# Nanobody mutations against a TIGR01244 family protein

The target was a TIGR01244 family protein from Tardibacter chloracetimidivorans, possibly a single domain of it. Its site consisted of a short loop and the neighbouring helices, and the binder was a 113-residue nanobody.

Target sequence: MFKKLDEKTFVAGQIAPADLAEARTTGITLVINNRPDGEAPGQPGGSEIEAAARAAGMDYAAIPVSGGFSMEQVEAMRTALESADGPVLAFCRSGTRSTNLWSLARASMGDSPQSLSEKAAAQGYDLSPLMGALTQLSSKS

Starting nanobody: DVQLVESGGGLVQPGGSLRLSCAASESISYYLFMAWYRQGPGEQRELVAVISDDGGANYADSVKGRFTISRDNAKNMVYLLMSNLRPEDTAVYYCNRLLGGPWGQGTQVTVSS

Predicted complex (target, then binder):
Amino acid sequence: MFKKLDEKTFVAGQIAPADLAEARTTGITLVINNRPDGEAPGQPGGSEIEAAARAAGMDYAAIPVSGGFSMEQVEAMRTALESADGPVLAFCRSGTRSTNLWSLARASMGDSPQSLSEKAAAQGYDLSPLMGALTQLSSKS
Amino acid sequence: DVQLVESGGGLVQPGGSLRLSCAASESISYYLFMAWYRQGPGEQRELVAVISDDGGANYADSVKGRFTISRDNAKNMVYLLMSNLRPEDTAVYYCNRLLGGPWGQGTQVTVSS
């Protein structure tokens, strides 16, 4: 199930190649994989997801997150969100890392931490542990 | 995985000060945010302070004005200077990358008269 965070961004837990047809029908134009390869037995490889996304007519980017966040990851996510031609689907194991990275990227673009927290909470994601970081990033933009 | 070792805790009287240290086994300059958390008896772990790679910091309301987080990327160290300590600051304190894991053993701070 794809969870809509805002007009631009959906998040999900681990997807399978078969899910990419639904993603395209939803209007997704870019798939962002936030999950490092090899985290679990039976996890679809990122290259397998990329091939399925491209076959369905979508672009693909990998921004793996394993623990903590770097400026490079936040910058890559921001660039992907700003440059995509339409809605984006970001995924990891549960959608939590994707939602967290989305929020850091949006805050760096000036979105308010409160607004981001409300959007994430509407989809069952708790940004309270990030509020200080979000405040810091949004005050710099 | 990075290993994080907390130290500097201890028993202190109300109004006292402590400086906590966190030594990382590898470079912390890669991580945008480093943080201190604490967990009191019977409580959930809570974020206390966060610091960005360029030195900007944010604090939980309960510690604003009393605690200062700093980082020294060259030494792979993170610090928490705690002043005007109160009994409710009693907890095990943990250092980590923001939303990172796994957790170290932490360092116990006990504020008691």

Numbering runs sequentially along each chain and follows no antibody scheme. The target's loop spanned G67 to S70, while its helices supplied M71, Q73, L104 and much of S128 to K140. Nothing was measured: every structure was predicted, and every outcome came from comparing modelled interfaces. Each design was built on, and judged against, the best one so far, called the template.

## The hydrophobic contacts

Design 1 paired V50I in CDR2 with L99F in CDR3, and computed binding went down sharply. V50 had rested on target G132, and L99 on target F69, N100, P129 and L130. The variant could not be placed reliably. Both replacements were larger, so crowding was a plausible cause, at either position or both.

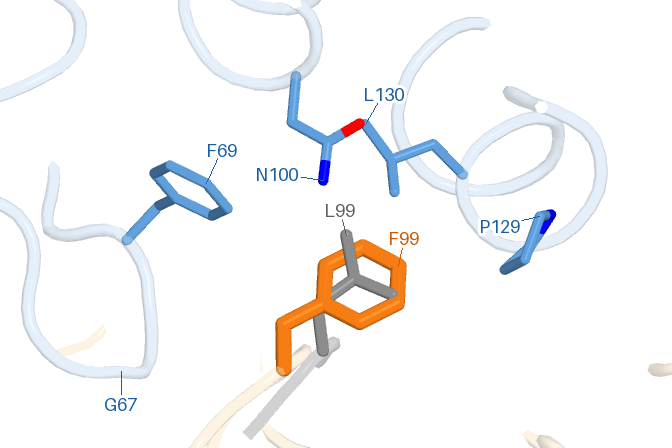
L99F near target F69, N100, P129 and L130, with the old side chain gray, the new one orange and target residues blue. These views use one predicted model apiece and draw its polar contacts as dashes; the discussion ignores those that don't recur across predictions.

With F33L in CDR1 and D54N in CDR2, design 2 saw computed binding go far down. F33 had covered target A133, Q136 and L137, and D54 had formed a salt bridge with target K140. No dependable pose emerged. Leucine offers less surface than an aromatic ring and asparagine lacks aspartate's charge, so two contacts may have weakened at once.

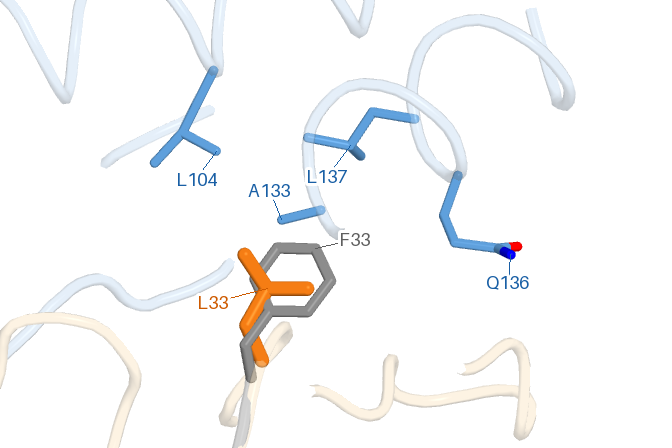
F33L beside target A133, Q136 and L137.

Design 3 combined F33L with N58D in CDR2, and computed binding again went down a long way, leaving the binder's position uncertain. N58 had lain against target G132, which has no charge to complement an aspartate. The repeat cast suspicion on losing the F33 ring, although F33L was never tried alone.

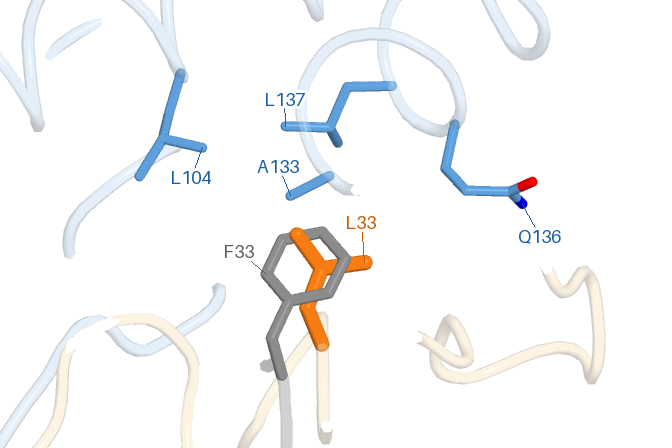
F33L with target L104, A133, Q136 and L137.

G56A in CDR2 and L99E made design 4, whose computed binding went down steeply. G56 had only grazed target Q136, whereas L99 had occupied a largely nonpolar patch. Burying a glutamate there would probably be costly, but without a trustworthy pose, an effect of replacing the flexible glycine could not be excluded.

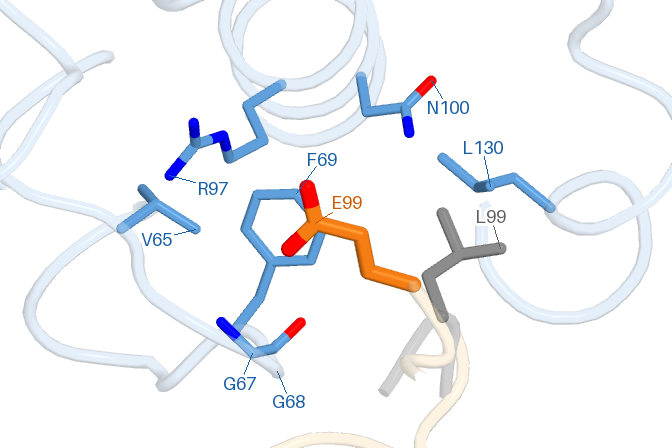
L99E among target G67, F69, N100 and L130.

## CDR2 and the helix around Q136

Design 5 carried N58T and the CDR3 mutation G101E, and computed binding went up by a large margin. T58 kept the contact with target G132 and both packed against and hydrogen-bonded to target Q136. The binder's S52 and V50 backbone also gained hydrogen bonds to Q136, while V50 lost its packing on G132. Position 101 had no steady contact before or after, so threonine, with a hydroxyl and a methyl close to the backbone, seemed the likelier contributor. This became the template.

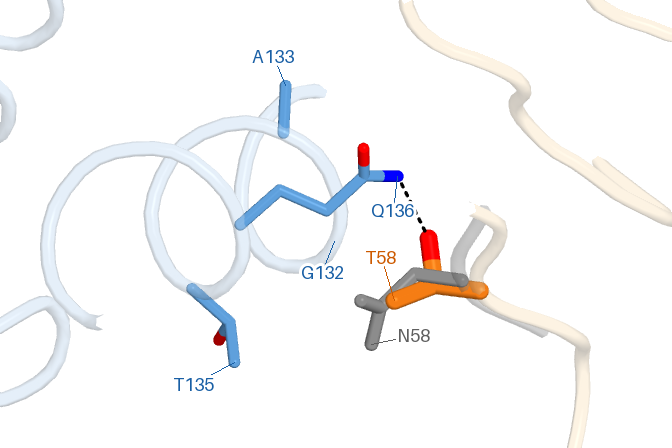
N58T beside target G132, T135 and Q136.

In design 6, Y30R in CDR1 accompanied the reversions T58N and E101G, and computed binding went down heavily. N58 kept only target G132, and the hydrogen bonds from position 58 and the V50 backbone to target Q136 disappeared. R30 skimmed target S70 and M71, much as Y30 had in the template. Undoing the Q136 bonds offered the simplest explanation, though arginine may have added a cost.

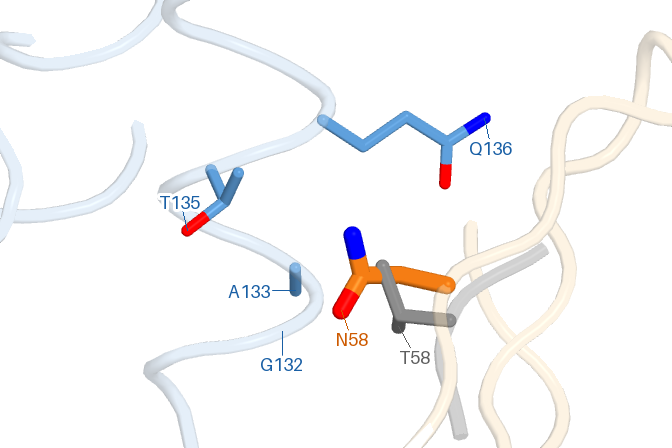
T58N next to target G132, A133 and Q136.

Design 7 introduced T58Y and, in CDR3, R97V; computed binding went down. Y58 still lay on target G132, but both it and the V50 backbone lacked the hydrogen bond to target Q136. Tyrosine's hydroxyl probably sat too far out to stand in for threonine's. V97 packed against target G68, which the binder's R97 had only brushed, but this evidently did not compensate.

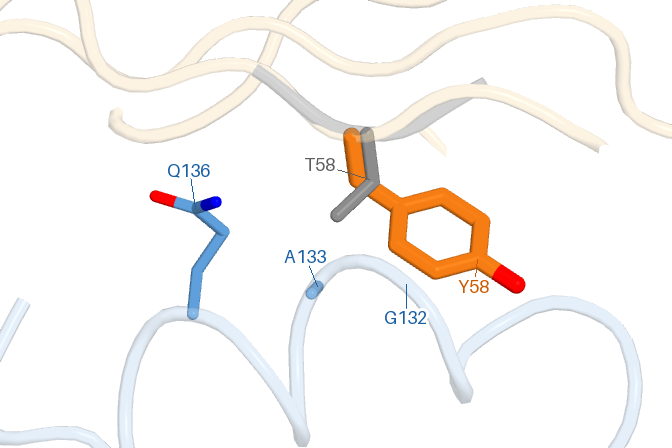
T58Y with target G132, A133 and Q136.

D53K in CDR2 and L99F went into design 8, where computed binding went a long way down. D53 had made no lasting contact, while L99 had touched target F69, P129 and L130. As in design 1, no credible complex was predicted. That fitted a ring being too bulky at 99, although the charge reversal next to D54 could also have mattered.

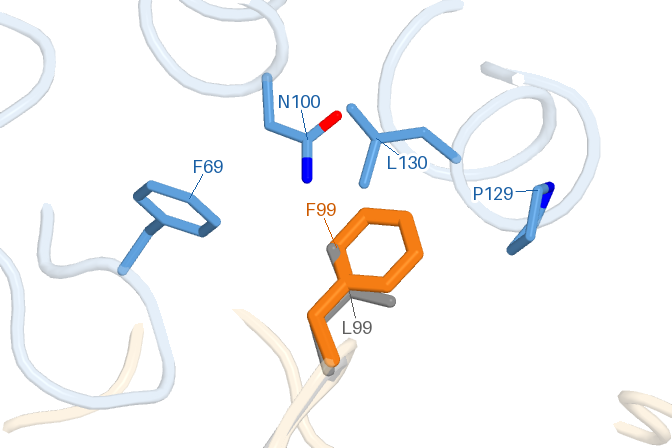
L99F facing target F69, P129 and L130.

Design 9 brought together S52R, D53L and T58N, all in CDR2, and computed binding stayed about level. Positions 52 and 58 and the V50 backbone all lost their hydrogen bonds to target Q136. R52 only grazed the target, and L53 made no steady contact. However, framework residue Y37 gained a hydrogen bond to the backbone of target P129, and V50 packed on target G132 and A133. These gains may have offset the losses, suggesting more than one way to hold this helix. The template stayed.

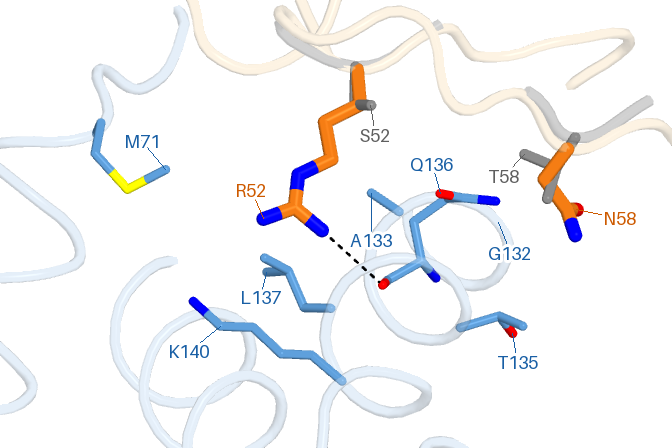
T58N and S52R around target G132, Q136, L137 and K140.

## CDR1 and CDR3 around F69 and P129

For design 10 the mutations were L32I in CDR1, D53S, and L98R in CDR3, and computed binding went down drastically. L32 had shared a backbone hydrogen bond with target F69 and packed on S70 and M71, L98 had rested on target L130, and D53 had no steady partner. The variant's placement was unreliable. A charge against L130 looked unfavourable, and isoleucine's branching might have disturbed the backbone pairing.

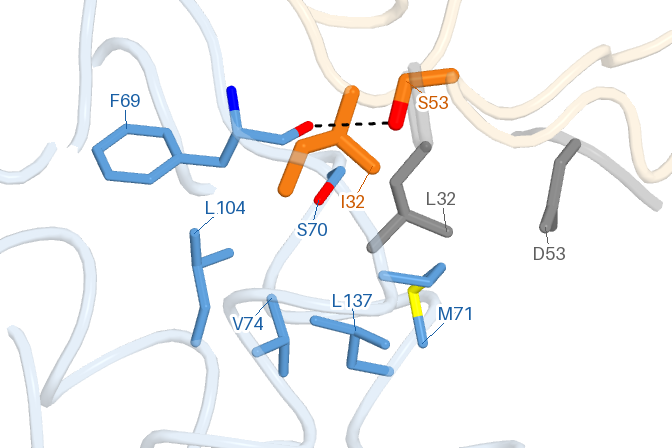
L32I and D53S, with target F69, S70 and M71.

Design 11 had S29A in CDR1 and L99A, and computed binding went up. A99 kept only target P129, giving up F69 and L130, while position 29 remained without a steady contact. Meanwhile Y37 packed on P129 and hydrogen-bonded to its backbone, and V50 regained target G132. The smaller side chain at 99 may have let the nanobody settle closer, consistent with the phenylalanine results. Both alanines entered the template.

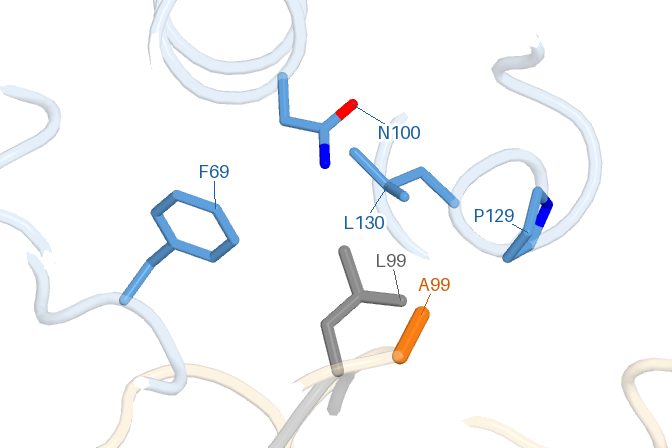
L99A near target F69, P129 and L130.

Y30F, L32Y and the CDR2 mutation I51S formed design 12, and computed binding went up, making it the template. Y32 preserved the backbone bond to target F69 and the packing on S70 and M71, and added a hydrogen bond to target K140. F30 reached target Q73 as well as S70. Position 51 still only grazed target Q136, and the binder's G56 lost a backbone hydrogen bond to that glutamine. Tyrosine's combination of a ring and a distant hydroxyl plausibly helped, though its share was not isolated.

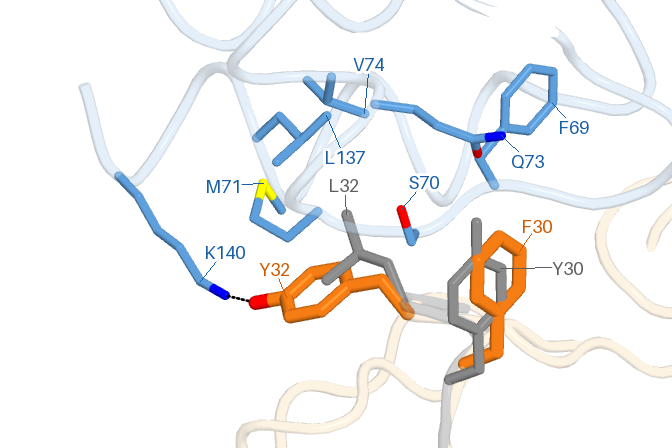
L32Y and Y30F alongside target F69, S70, M71, Q73 and K140.

Design 13 tried Y32F, V50I and L98M, which sent computed binding far down. Y32F removed the hydroxyl that had reached target K140. V50 had fitted against target G132 and A133, and L98 among target F69, L104, L130 and A133. With no reliable pose, the cause stayed open, but these conservative swaps may have upset a close fit. V50I had also appeared in design 1.

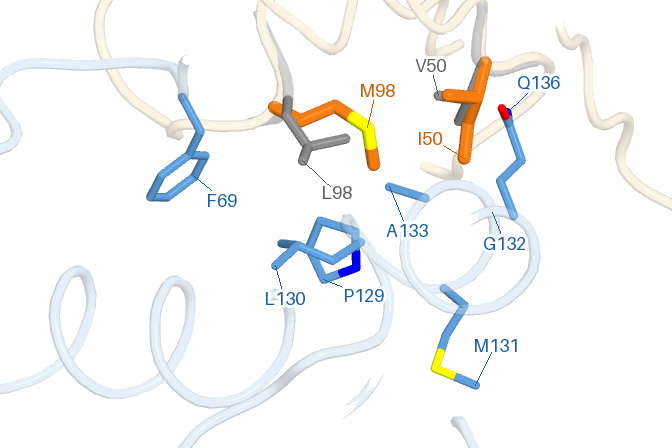
L98M and V50I laid onto the template's pose, with target F69, L130, G132 and A133.

## CDR1 and CDR2 along the G132 helix

Design 14 took F33R together with A57Y and T58R in CDR2, and computed binding went down severely. F33 had covered target A133, Q136 and L137, and A57 had just brushed Q136. By now T58 hydrogen-bonded to both Q136 and the backbone of target G132. The model found no convincing arrangement. Two long cationic side chains probably suited this close, uncharged surface poorly, especially with target K140 nearby.

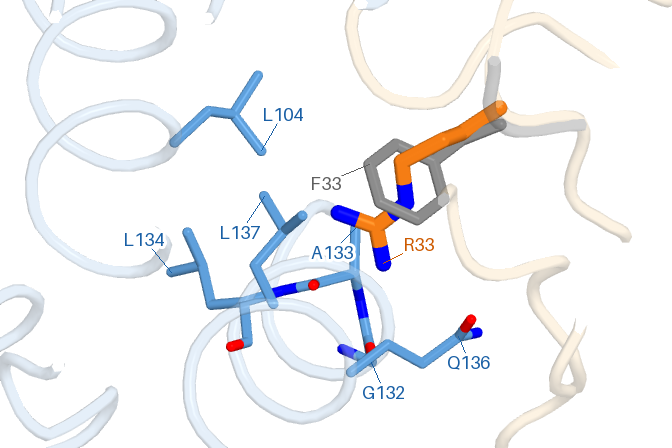
F33R laid onto the template's pose, beside target A133, Q136 and L137.

After Y31W in CDR1 and T58G, computed binding for design 15 went down greatly. The nanobody adopted a different pose. Y31 had packed on target G68, but W31 found no steady partner, and G58 left G132 and Q136 to graze target A51 and A55. Losing threonine's hydrogen bonds may have released the binder, or the larger ring may have displaced it.

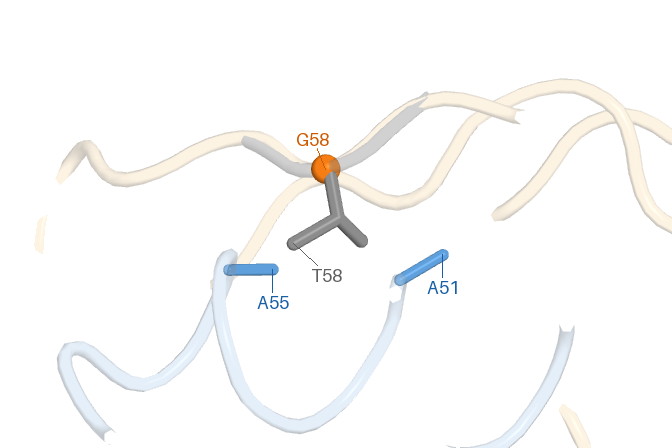
T58G near target A51 and A55, with the old binder laid onto the new pose.

Design 16 combined Y31R, F33Q and T58D, and computed binding went down by a wide margin, with no pose that could be trusted. The mutations replaced the rings on target G68 and on A133 and L137 with polar groups, and put a charge beside target G132 and Q136. Lost packing was a reasonable explanation, but the three effects could not be separated.

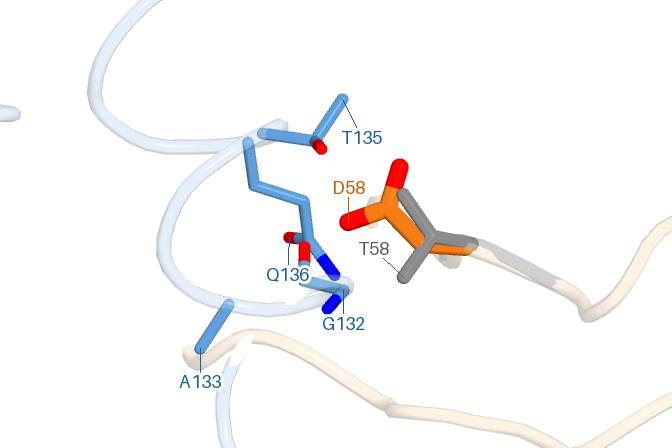
T58D laid onto the template's pose, next to target G132 and Q136.

## What the target wants

Design 12 was the best overall, with a confidently predicted interface and computed binding far above the start. It carried S29A, Y30F, L32Y, I51S, N58T, L99A and G101E.

Its sequence: DVQLVESGGGLVQPGGSLRLSCAASESIAFYYFMAWYRQGPGEQRELVAVSSDDGGATYADSVKGRFTISRDNAKNMVYLLMSNLRPEDTAVYYCNRLAGEPWGQGTQVTVSS

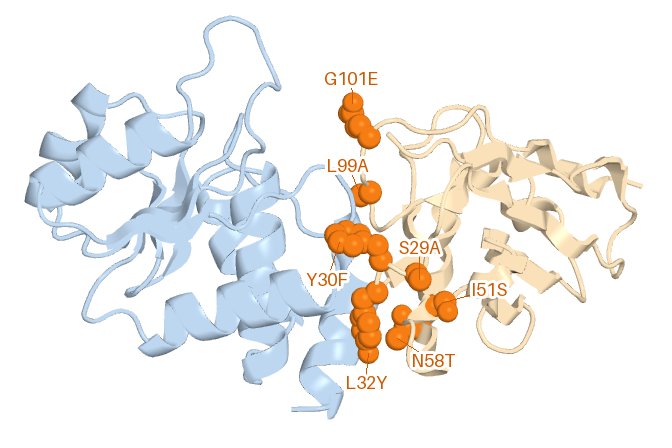
The whole final complex, with the target pale blue, the binder pale orange and side chains that differ from the start as orange spheres.

Along the target's G132 to K140 helix, the predictions favored compact binder residues: V50 against G132 and A133, and S52 and T58 offering hydroxyls to Q136, although design 9 held level without those hydroxyls. They also favored the F33 ring over A133 and L137, with the charge of D54 and the hydroxyl of Y32 meeting K140.

At the target's G67 to S70 loop, they favored aromatics at binder positions 30 to 32, with 32 pairing its backbone to F69. Around target P129 and L130, they favored leucine at 98, a small residue at 99, and Y37 within reach of the P129 backbone.

The changes to avoid were extra bulk at 50 or 99, charge at 58, 98 or 99, a large ring or glycine at 58, and loss of the ring at 33. Every design changed several residues together, so these preferences remain inferences from predicted binding.